User: The target is a bacterial dTDP-4-dehydrorhamnose 3,5-epimerase: MSKLVPKIISGGNYTDKRGQLEFYNEFNMSPIKRVYFTTHFDTNVTRAWQGHSIESRWFNCVKGSFIVKLVEIDDWENPSDNLKVYEYELSANKQEILYIPNGFANGFKALENNAKLMIMSNYGFNEIENDQIRFDQNNWAKWDKN

The starting antibody Fv is: VH: QVQLQESGPGLVKPSETLSLTCTVSGFKVSHFSWHWVRQAPGKGLEWLGVINPEGRTRYNTPFTSRLTISVDTSKNQFSLKLSSVTAADTAVYYCARILVMYFDHWGQGTLVTVSS VL: EIVLTQSPDFQSVTPKEKVTITCRASQSVESFLHWYQQKPDQSPKLLIKHASTLASGIPSRFSGSGSGTDFTLTINSLEAEDAATYYCQQSLGSKVTFGQGTKLEIK

Predicted complex (target, then binder):
Amino acid sequence: MSKLVPKIISGGNYTDKRGQLEFYNEFNMSPIKRVYFTTHFDTNVTRAWQGHSIESRWFNCVKGSFIVKLVEIDDWENPSDNLKVYEYELSANKQEILYIPNGFANGFKALENNAKLMIMSNYGFNEIENDQIRFDQNNWAKWDKN
Amino acid sequence: QVQLQESGPGLVKPSETLSLTCTVSGFKVSHFSWHWVRQAPGKGLEWLGVINPEGRTRYNTPFTSRLTISVDTSKNQFSLKLSSVTAADTAVYYCARILVMYFDHWGQGTLVTVSS
Amino acid sequence: EIVLTQSPDFQSVTPKEKVTITCRASQSVESFLHWYQQKPDQSPKLLIKHASTLASGIPSRFSGSGSGTDFTLTINSLEAEDAATYYCQQSLGSKVTFGQGTKLEIK
Repeated sequence: MSKLVPKIISGGNYTDKRGQLEFYNEFNMSPIKRVYFTTHFDTNVTRAWQGHSIESRWFNCVKGSFIVKLVEIDDWENPSDNLKVYEYELSANKQEILYIPNGFANGFKALENNAKLMIMSNYGFNEIENDQIRFDQNNWAKWDKN
Repeated sequence: QVQLQESGPGLVKPSETLSLTCTVSGFKVSHFSWHWVRQAPGKGLEWLGVINPEGRTRYNTPFTSRLTISVDTSKNQFSLKLSSVTAADTAVYYCARILVMYFDHWGQGTLVTVSS
Repeated sequence: EIVLTQSPDFQSVTPKEKVTITCRASQSVESFLHWYQQKPDQSPKLLIKHASTLASGIPSRFSGSGSGTDFTLTINSLEAEDAATYYCQQSLGSKVTFGQGTKLEIK
């Protein structure tokens, strides 16, 4: 069975006297059907865990930075207590898009005030309404430094 | 062990509001999408609407003006209100959970009759 | 709205025969088409999920196939207990929809 894993899609930039161009020339956008943004006003908010069995997601940090944690769900009704945690730091200073395959739950927390995350999906707004499954924030990972 | 159990009046007068509650055990109501489906006597299954983990509702087009689905997380319940009922609303009403796009758990169903 | 059309509406069948029920979607639902069995005075029971995956506890005489718009439920050797109404369902679109149902009766 082929297994998809999270990965970083790297981009680049070019800077001159007018400003900076940021680009993602290796990003295949043909699957993308939805784009939206979320802003965390402070670093105290954690959004975890948001599961998608069918939907894939792409995250890009457009302002500030985020810690993103992912787990592959083994059983959607009763997931194991002990799942591998993938961890990524996304920053507006890097041209990085995090690909999140279907079958994962994600969580994220801002590392700076007023951080903004661009979220893309391969399904449209009304196409996959019934693919949202949540799990307790305290499963699998800690979100505090301690 | 997931269990869904519908409760509410079995008889409702025309023009009044049909009100049902689904009690959920085994899972947190805030973690899944929850649906109401009905079946008129001798007829097929008719989807009424959904409430998702974000609290967003979506209703089947004929019911948009009359249907309200809500959640009470403290009681681990979700509810249906259908206003201005007529005899055409006589049906068995099911609550159900969707897991990965299919209904994996159904309540036993409750017959609601709309009659004078 | 994605309309699901089942065929046939009704079929009178003999035990041990192979039975085929079809479901056609008005637009692609990929593999996200599901089948339910409903006996009189009972809740629907999941048979097949995601076009071809047997639900837990369902006998192997049931199978499903198809993708996109055309789907089939097959009962390879019908048993008397299989007399019921069968529904297909999708929830990929903005609304959940069911087929109109296929009633199987024993001759």

Where do they meet?

Advisor: Mainly along the target's loop and strand from Tyr123 to Asp136, plus Ser53, Ile54, Trp76 and Glu77. I mark antibody residues HC or LC, for heavy or light chain, and number each chain sequentially; unmarked residues are the target's. All structures and outcomes are computed, not measured, and reflect how a structure prediction model rates each mutant's interface.

User: With the start as our template, what does LC L92F do?

Advisor: This mutant is more likely to bind, by the model, and becomes the template. In CDR-L3, LC Leu92 only grazes Tyr123, Glu127 and Ile128. Phenylalanine rests against them all, and its backbone hydrogen-bonds to that of Ile128. LC Phe32 also gains contact with Ile128. The broad ring probably fills this partly hydrophobic patch better.

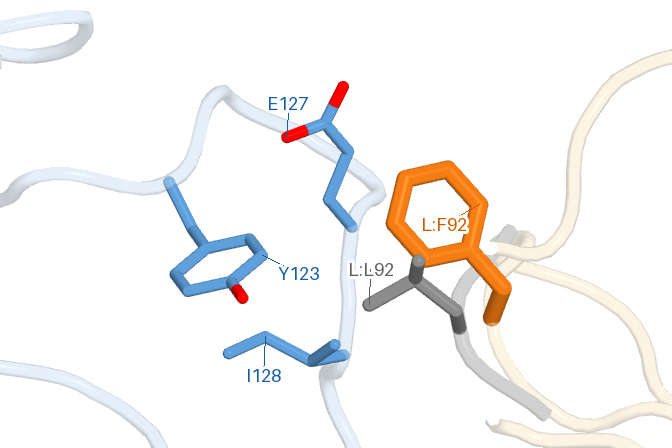
LC L92F beside Tyr123, Glu127 and Ile128, with the old side chain gray, the new one orange and target residues blue. Each close-up shows one of several predicted models, with close polar atoms joined by dashes; some don't hold up in repeat predictions, and the text doesn't count them.

User: What about HC L99Y with LC E30M?

Advisor: The model finds binding far less likely, so the template stays. In CDR-H3, HC Leu99 lightly brushes Trp76 and Ile133, whereas tyrosine presses against both and Glu77. In CDR-L1, methionine still touches Tyr123 but lacks LC Glu30's hydrogen bond to it. Either the added bulk or the lost bond could be responsible.

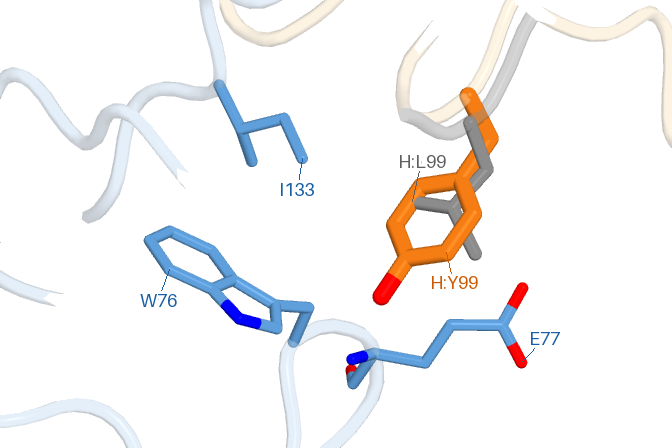
HC L99Y with Trp76, Glu77 and Ile133.

User: And HC L99V alone?

Advisor: It is predicted less likely to bind and is dropped. Valine skims Trp76 and Ile133 much as leucine does, so the contacts don't explain the decline. Its shorter reach may matter.

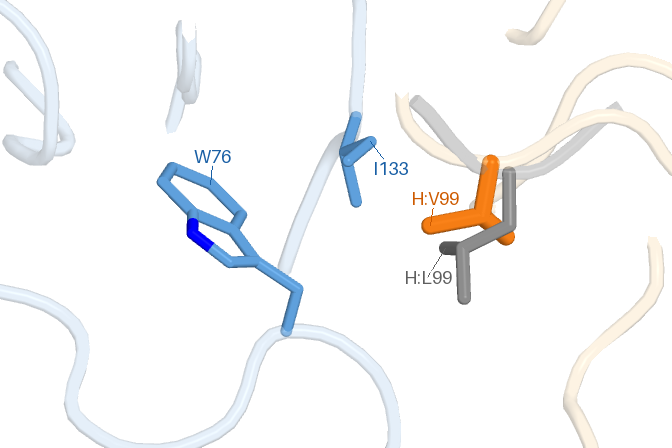
HC L99V with Trp76 and Ile133.

User: How does HC E54R fare?

Advisor: By the model, it is about as likely to bind as the template, which stands. HC Glu54 in CDR-H2 has only glancing contact with Gln132 and Arg134. Arginine hydrogen-bonds to Gln132, but a positive charge near Arg134 may cancel that benefit.

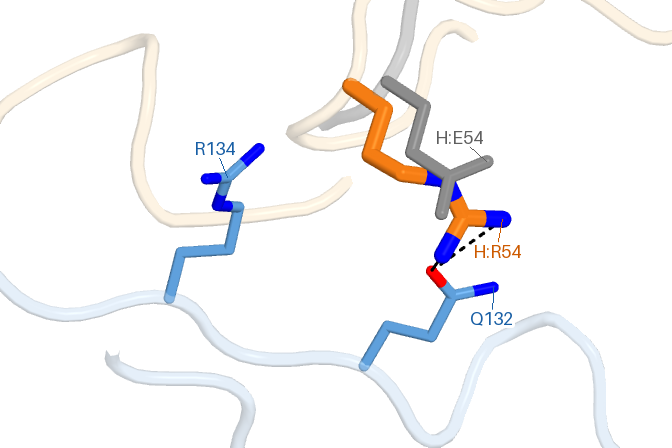
HC E54R with Gln132 and Arg134.

User: What does LC S31I do?

Advisor: The predicted chance of binding hardly moves, and the edit is not kept. Neither residue at this CDR-L1 position holds a steady contact with the target. HC Met101 loses contact with Ile54, apparently at little cost.

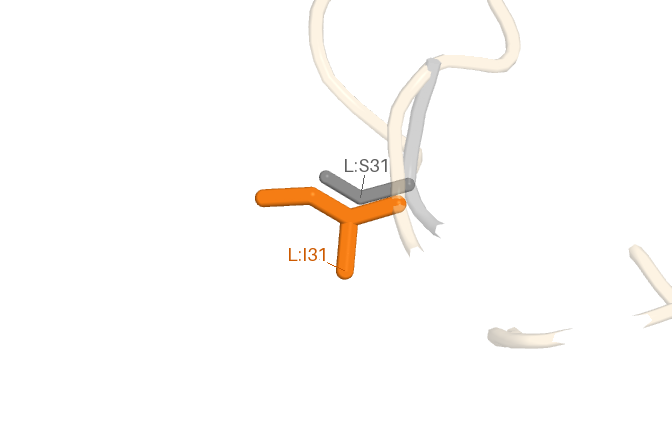
LC S31I, with no target residue close enough to draw.

User: And HC S33N?

Advisor: Binding becomes more likely, by the model, making this the new template. HC Ser33 in CDR-H1 scarcely reaches Asn130. Asparagine lies against it and hydrogen-bonds to the backbones of Asn130 and Gln132, although LC Phe32 loses contact with Ile128. The longer amide seems suited to the loop's exposed backbone.

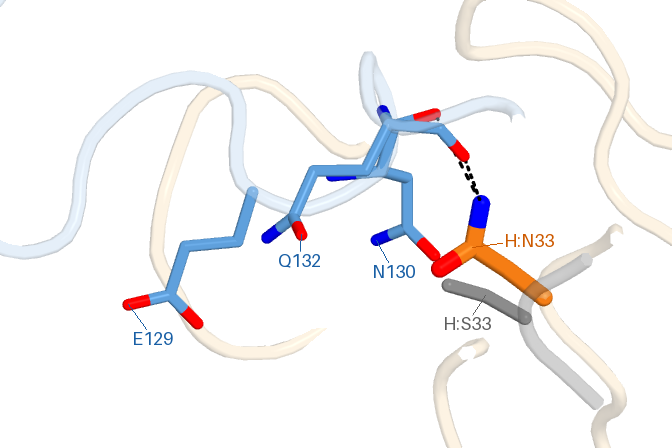
HC S33N with Glu129, Asn130 and Gln132.

User: What happens with LC S94T?

Advisor: The model rates this mutant less likely to bind, so serine stays. Both residues at this CDR-L3 position sit against Asn126 and share a backbone hydrogen bond with it. Elsewhere, HC Asn33 loses its bond to the Asn130 backbone. The extra methyl might shift the fit, but the local contacts offer no explanation.

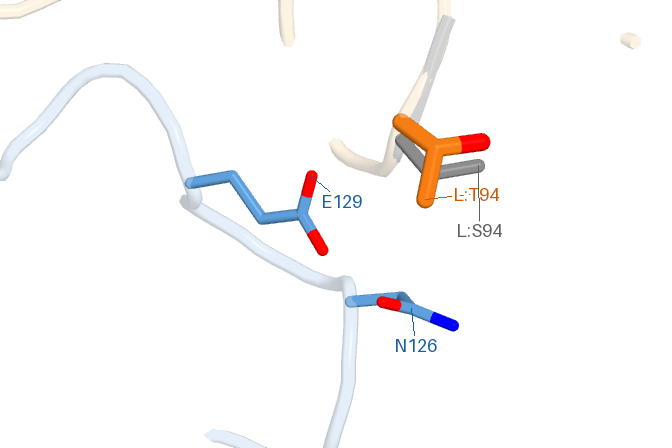
LC S94T with Asn126 and Glu129.

User: How about HC L99I?

Advisor: It is neither more nor less likely to bind, by the model, and leucine remains. In this template, HC Leu99 rests against Trp76 and Ile133; isoleucine does too and adds Glu77. Given the valine result, side-chain size seems to matter more here than branching.

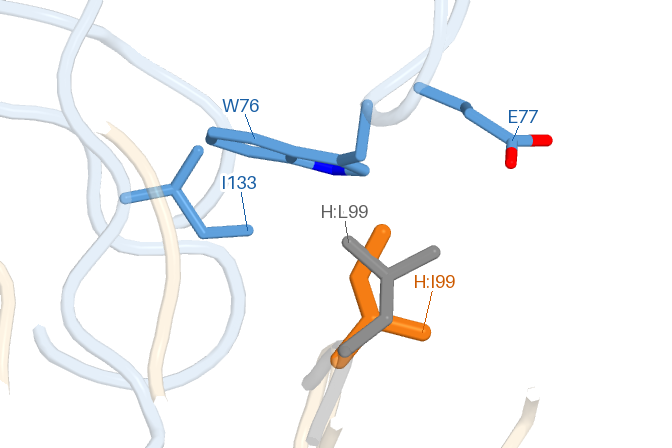
HC L99I with Trp76, Glu77 and Ile133.

User: And HC V100I?

Advisor: Predicted binding is about equally likely, so the template is unchanged. Either side chain at this CDR-H3 position nestles against Ser53, Ile54 and Trp76. The extra carbon finds no new partner, suggesting that valine already covers the patch.

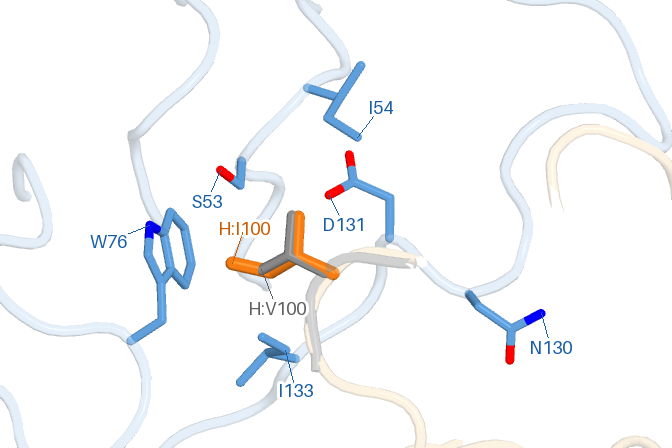
HC V100I with nearby residues including Ser53, Ile54 and Trp76.

User: What about HC W34L with LC G93Y?

Advisor: Together they give a mutant more likely to bind, by the model, and both enter the template. Neither tryptophan nor leucine at HC 34, in CDR-H1, steadily touches the target, and LC Tyr93 in CDR-L3 only brushes Asn126, as glycine does.

The contacts change elsewhere. LC Phe32 regains Ile128 and LC Ser94 gains Glu129, while HC Phe27 loses Glu77, HC Leu99 loses Ile133, and HC Asn33 loses its bond to the Asn130 backbone. The loops may settle differently, but neither edit can be credited alone.

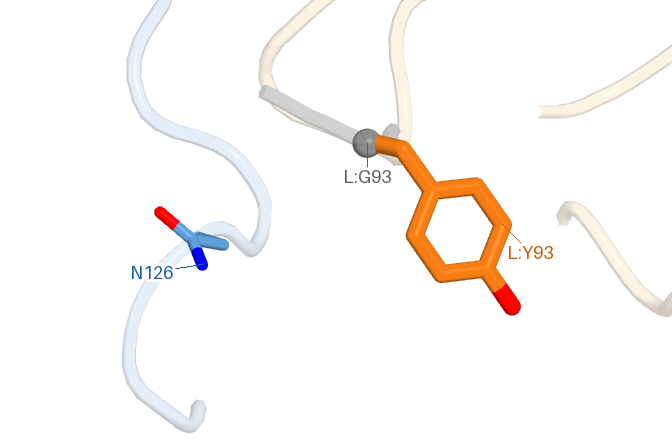
LC G93Y with Asn126.

User: What do HC H31W and LC F92D do together?

Advisor: They make binding far less likely in the model, and neither is kept. In the template, HC His31 in CDR-H1 hydrogen-bonds to the Arg134 backbone and leans on Arg134 and Phe135, while LC Phe92 covers Tyr123, Glu127 and Ile128. The mutant cannot be placed reliably, so its contacts are unknown. Tryptophan might crowd the strand, or aspartate might repel Glu127.

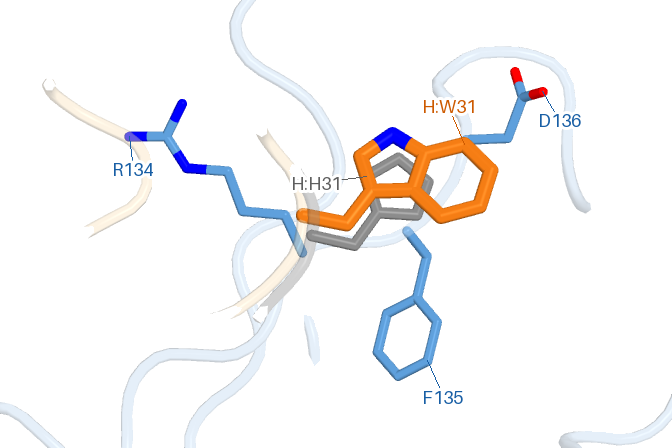
HC H31W with Arg134, Phe135 and Asp136.

User: And LC F92N alone?

Advisor: By the model, it is far less likely to bind, so phenylalanine stays. Asparagine retains only a faint touch on Glu127, giving up Tyr123 and Ile128, backbone bond included. LC Glu30 also loses its bond to Tyr123, and LC Phe32 its contact with Ile128. Some new HC contacts fail to compensate, which suggests that the ring anchors this side of the interface.

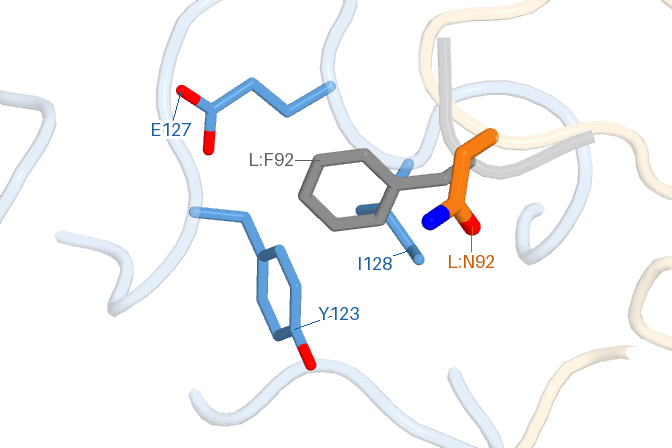
LC F92N with Tyr123, Glu127 and Ile128.

User: How does HC H31K with LC H50Y fare?

Advisor: This mutant is predicted less likely to bind, and the template holds. Lysine keeps the backbone pairing with Arg134 and the contact with Phe135, and reaches Ile133 and the Glu77 backbone, but lacks histidine's side-chain hold on Arg134. In CDR-L2, LC Tyr50 meets Ile54, where histidine has no steady partner.

Also gone are the HC Lys28 salt bridge to Asp136, the HC Pro53 contact with Gln132 and the LC Glu30 bond to Tyr123. These losses plausibly outweigh the gains, though the edits' effects can't be separated.

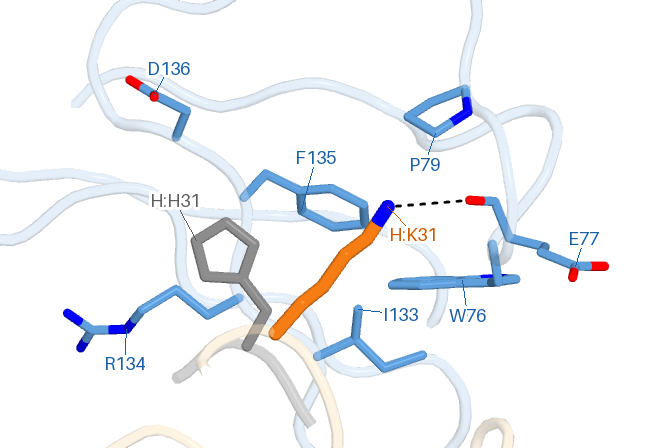
HC H31K with nearby residues including Glu77, Ile133, Arg134 and Phe135.

User: What about HC P53Q?

Advisor: Binding is less likely, according to the model, so proline stays. Both residues at this CDR-H2 position lie against Gln132 and Arg134. Glutamine adds a hydrogen bond to the Gln132 backbone, but HC Asn33 loses its own bond there and its snug fit against Asn130, instead bonding to Asn130 and the Glu129 backbone. Proline's rigidity may preserve a better arrangement.

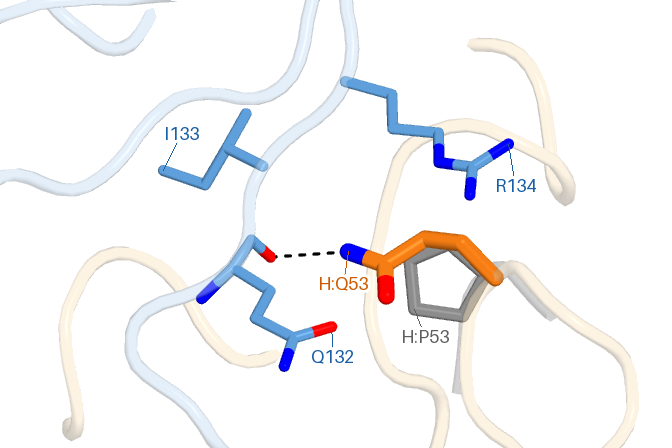
HC P53Q with Gln132, Ile133 and Arg134.

User: Which design is best overall?

Advisor: The template carrying LC L92F, HC S33N, HC W34L and LC G93Y. By the model, it is far more likely to bind than the start, and its interface is predicted with confidence.

Its sequence is: VH: QVQLQESGPGLVKPSETLSLTCTVSGFKVSHFNLHWVRQAPGKGLEWLGVINPEGRTRYNTPFTSRLTISVDTSKNQFSLKLSSVTAADTAVYYCARILVMYFDHWGQGTLVTVSS VL: EIVLTQSPDFQSVTPKEKVTITCRASQSVESFLHWYQQKPDQSPKLLIKHASTLASGIPSRFSGSGSGTDFTLTINSLEAEDAATYYCQQSFYSKVTFGQGTKLEIK

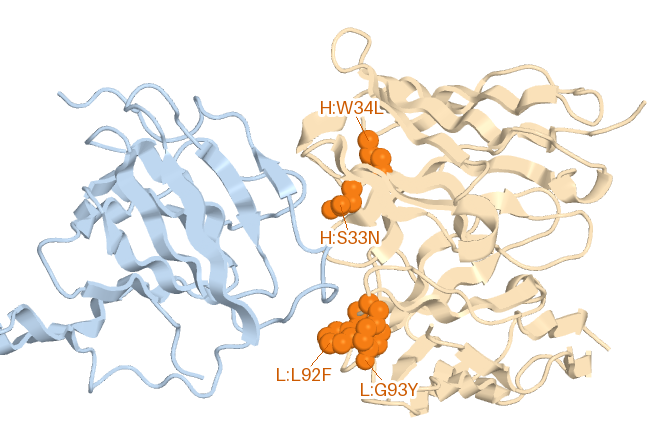
The whole final complex, with the target pale blue, the binder pale orange and side chains that differ from the start as orange spheres.

User: What does this target want from a binder?

Advisor: The predictions favor an aromatic ring at LC 92 against Tyr123 and Ile128, an amide at HC 33 reaching the backbone around Gln132, and HC Leu34 with LC Tyr93 as a pair. Near Trp76 they favor aliphatic side chains: leucine or isoleucine at HC 99, valine or isoleucine at HC 100.

The modelled interface also has HC His31 and HC Pro53 against Arg134, LC Glu30 bonded to Tyr123, and HC His35, HC Ile98 and HC Met101 around Asn130. Salt bridges join HC Lys28 to Asp136, HC Glu54 to Arg134, HC Arg58 to Glu129 and HC Arg97 to Glu77.

The predictions most clearly disfavor a small polar residue at LC 92. They also go against valine at HC 99, threonine at LC 94 and glutamine at HC 53. Replacing HC His31 or LC Glu30, or putting tyrosine at HC 99, looks risky too, though that evidence comes only from paired edits.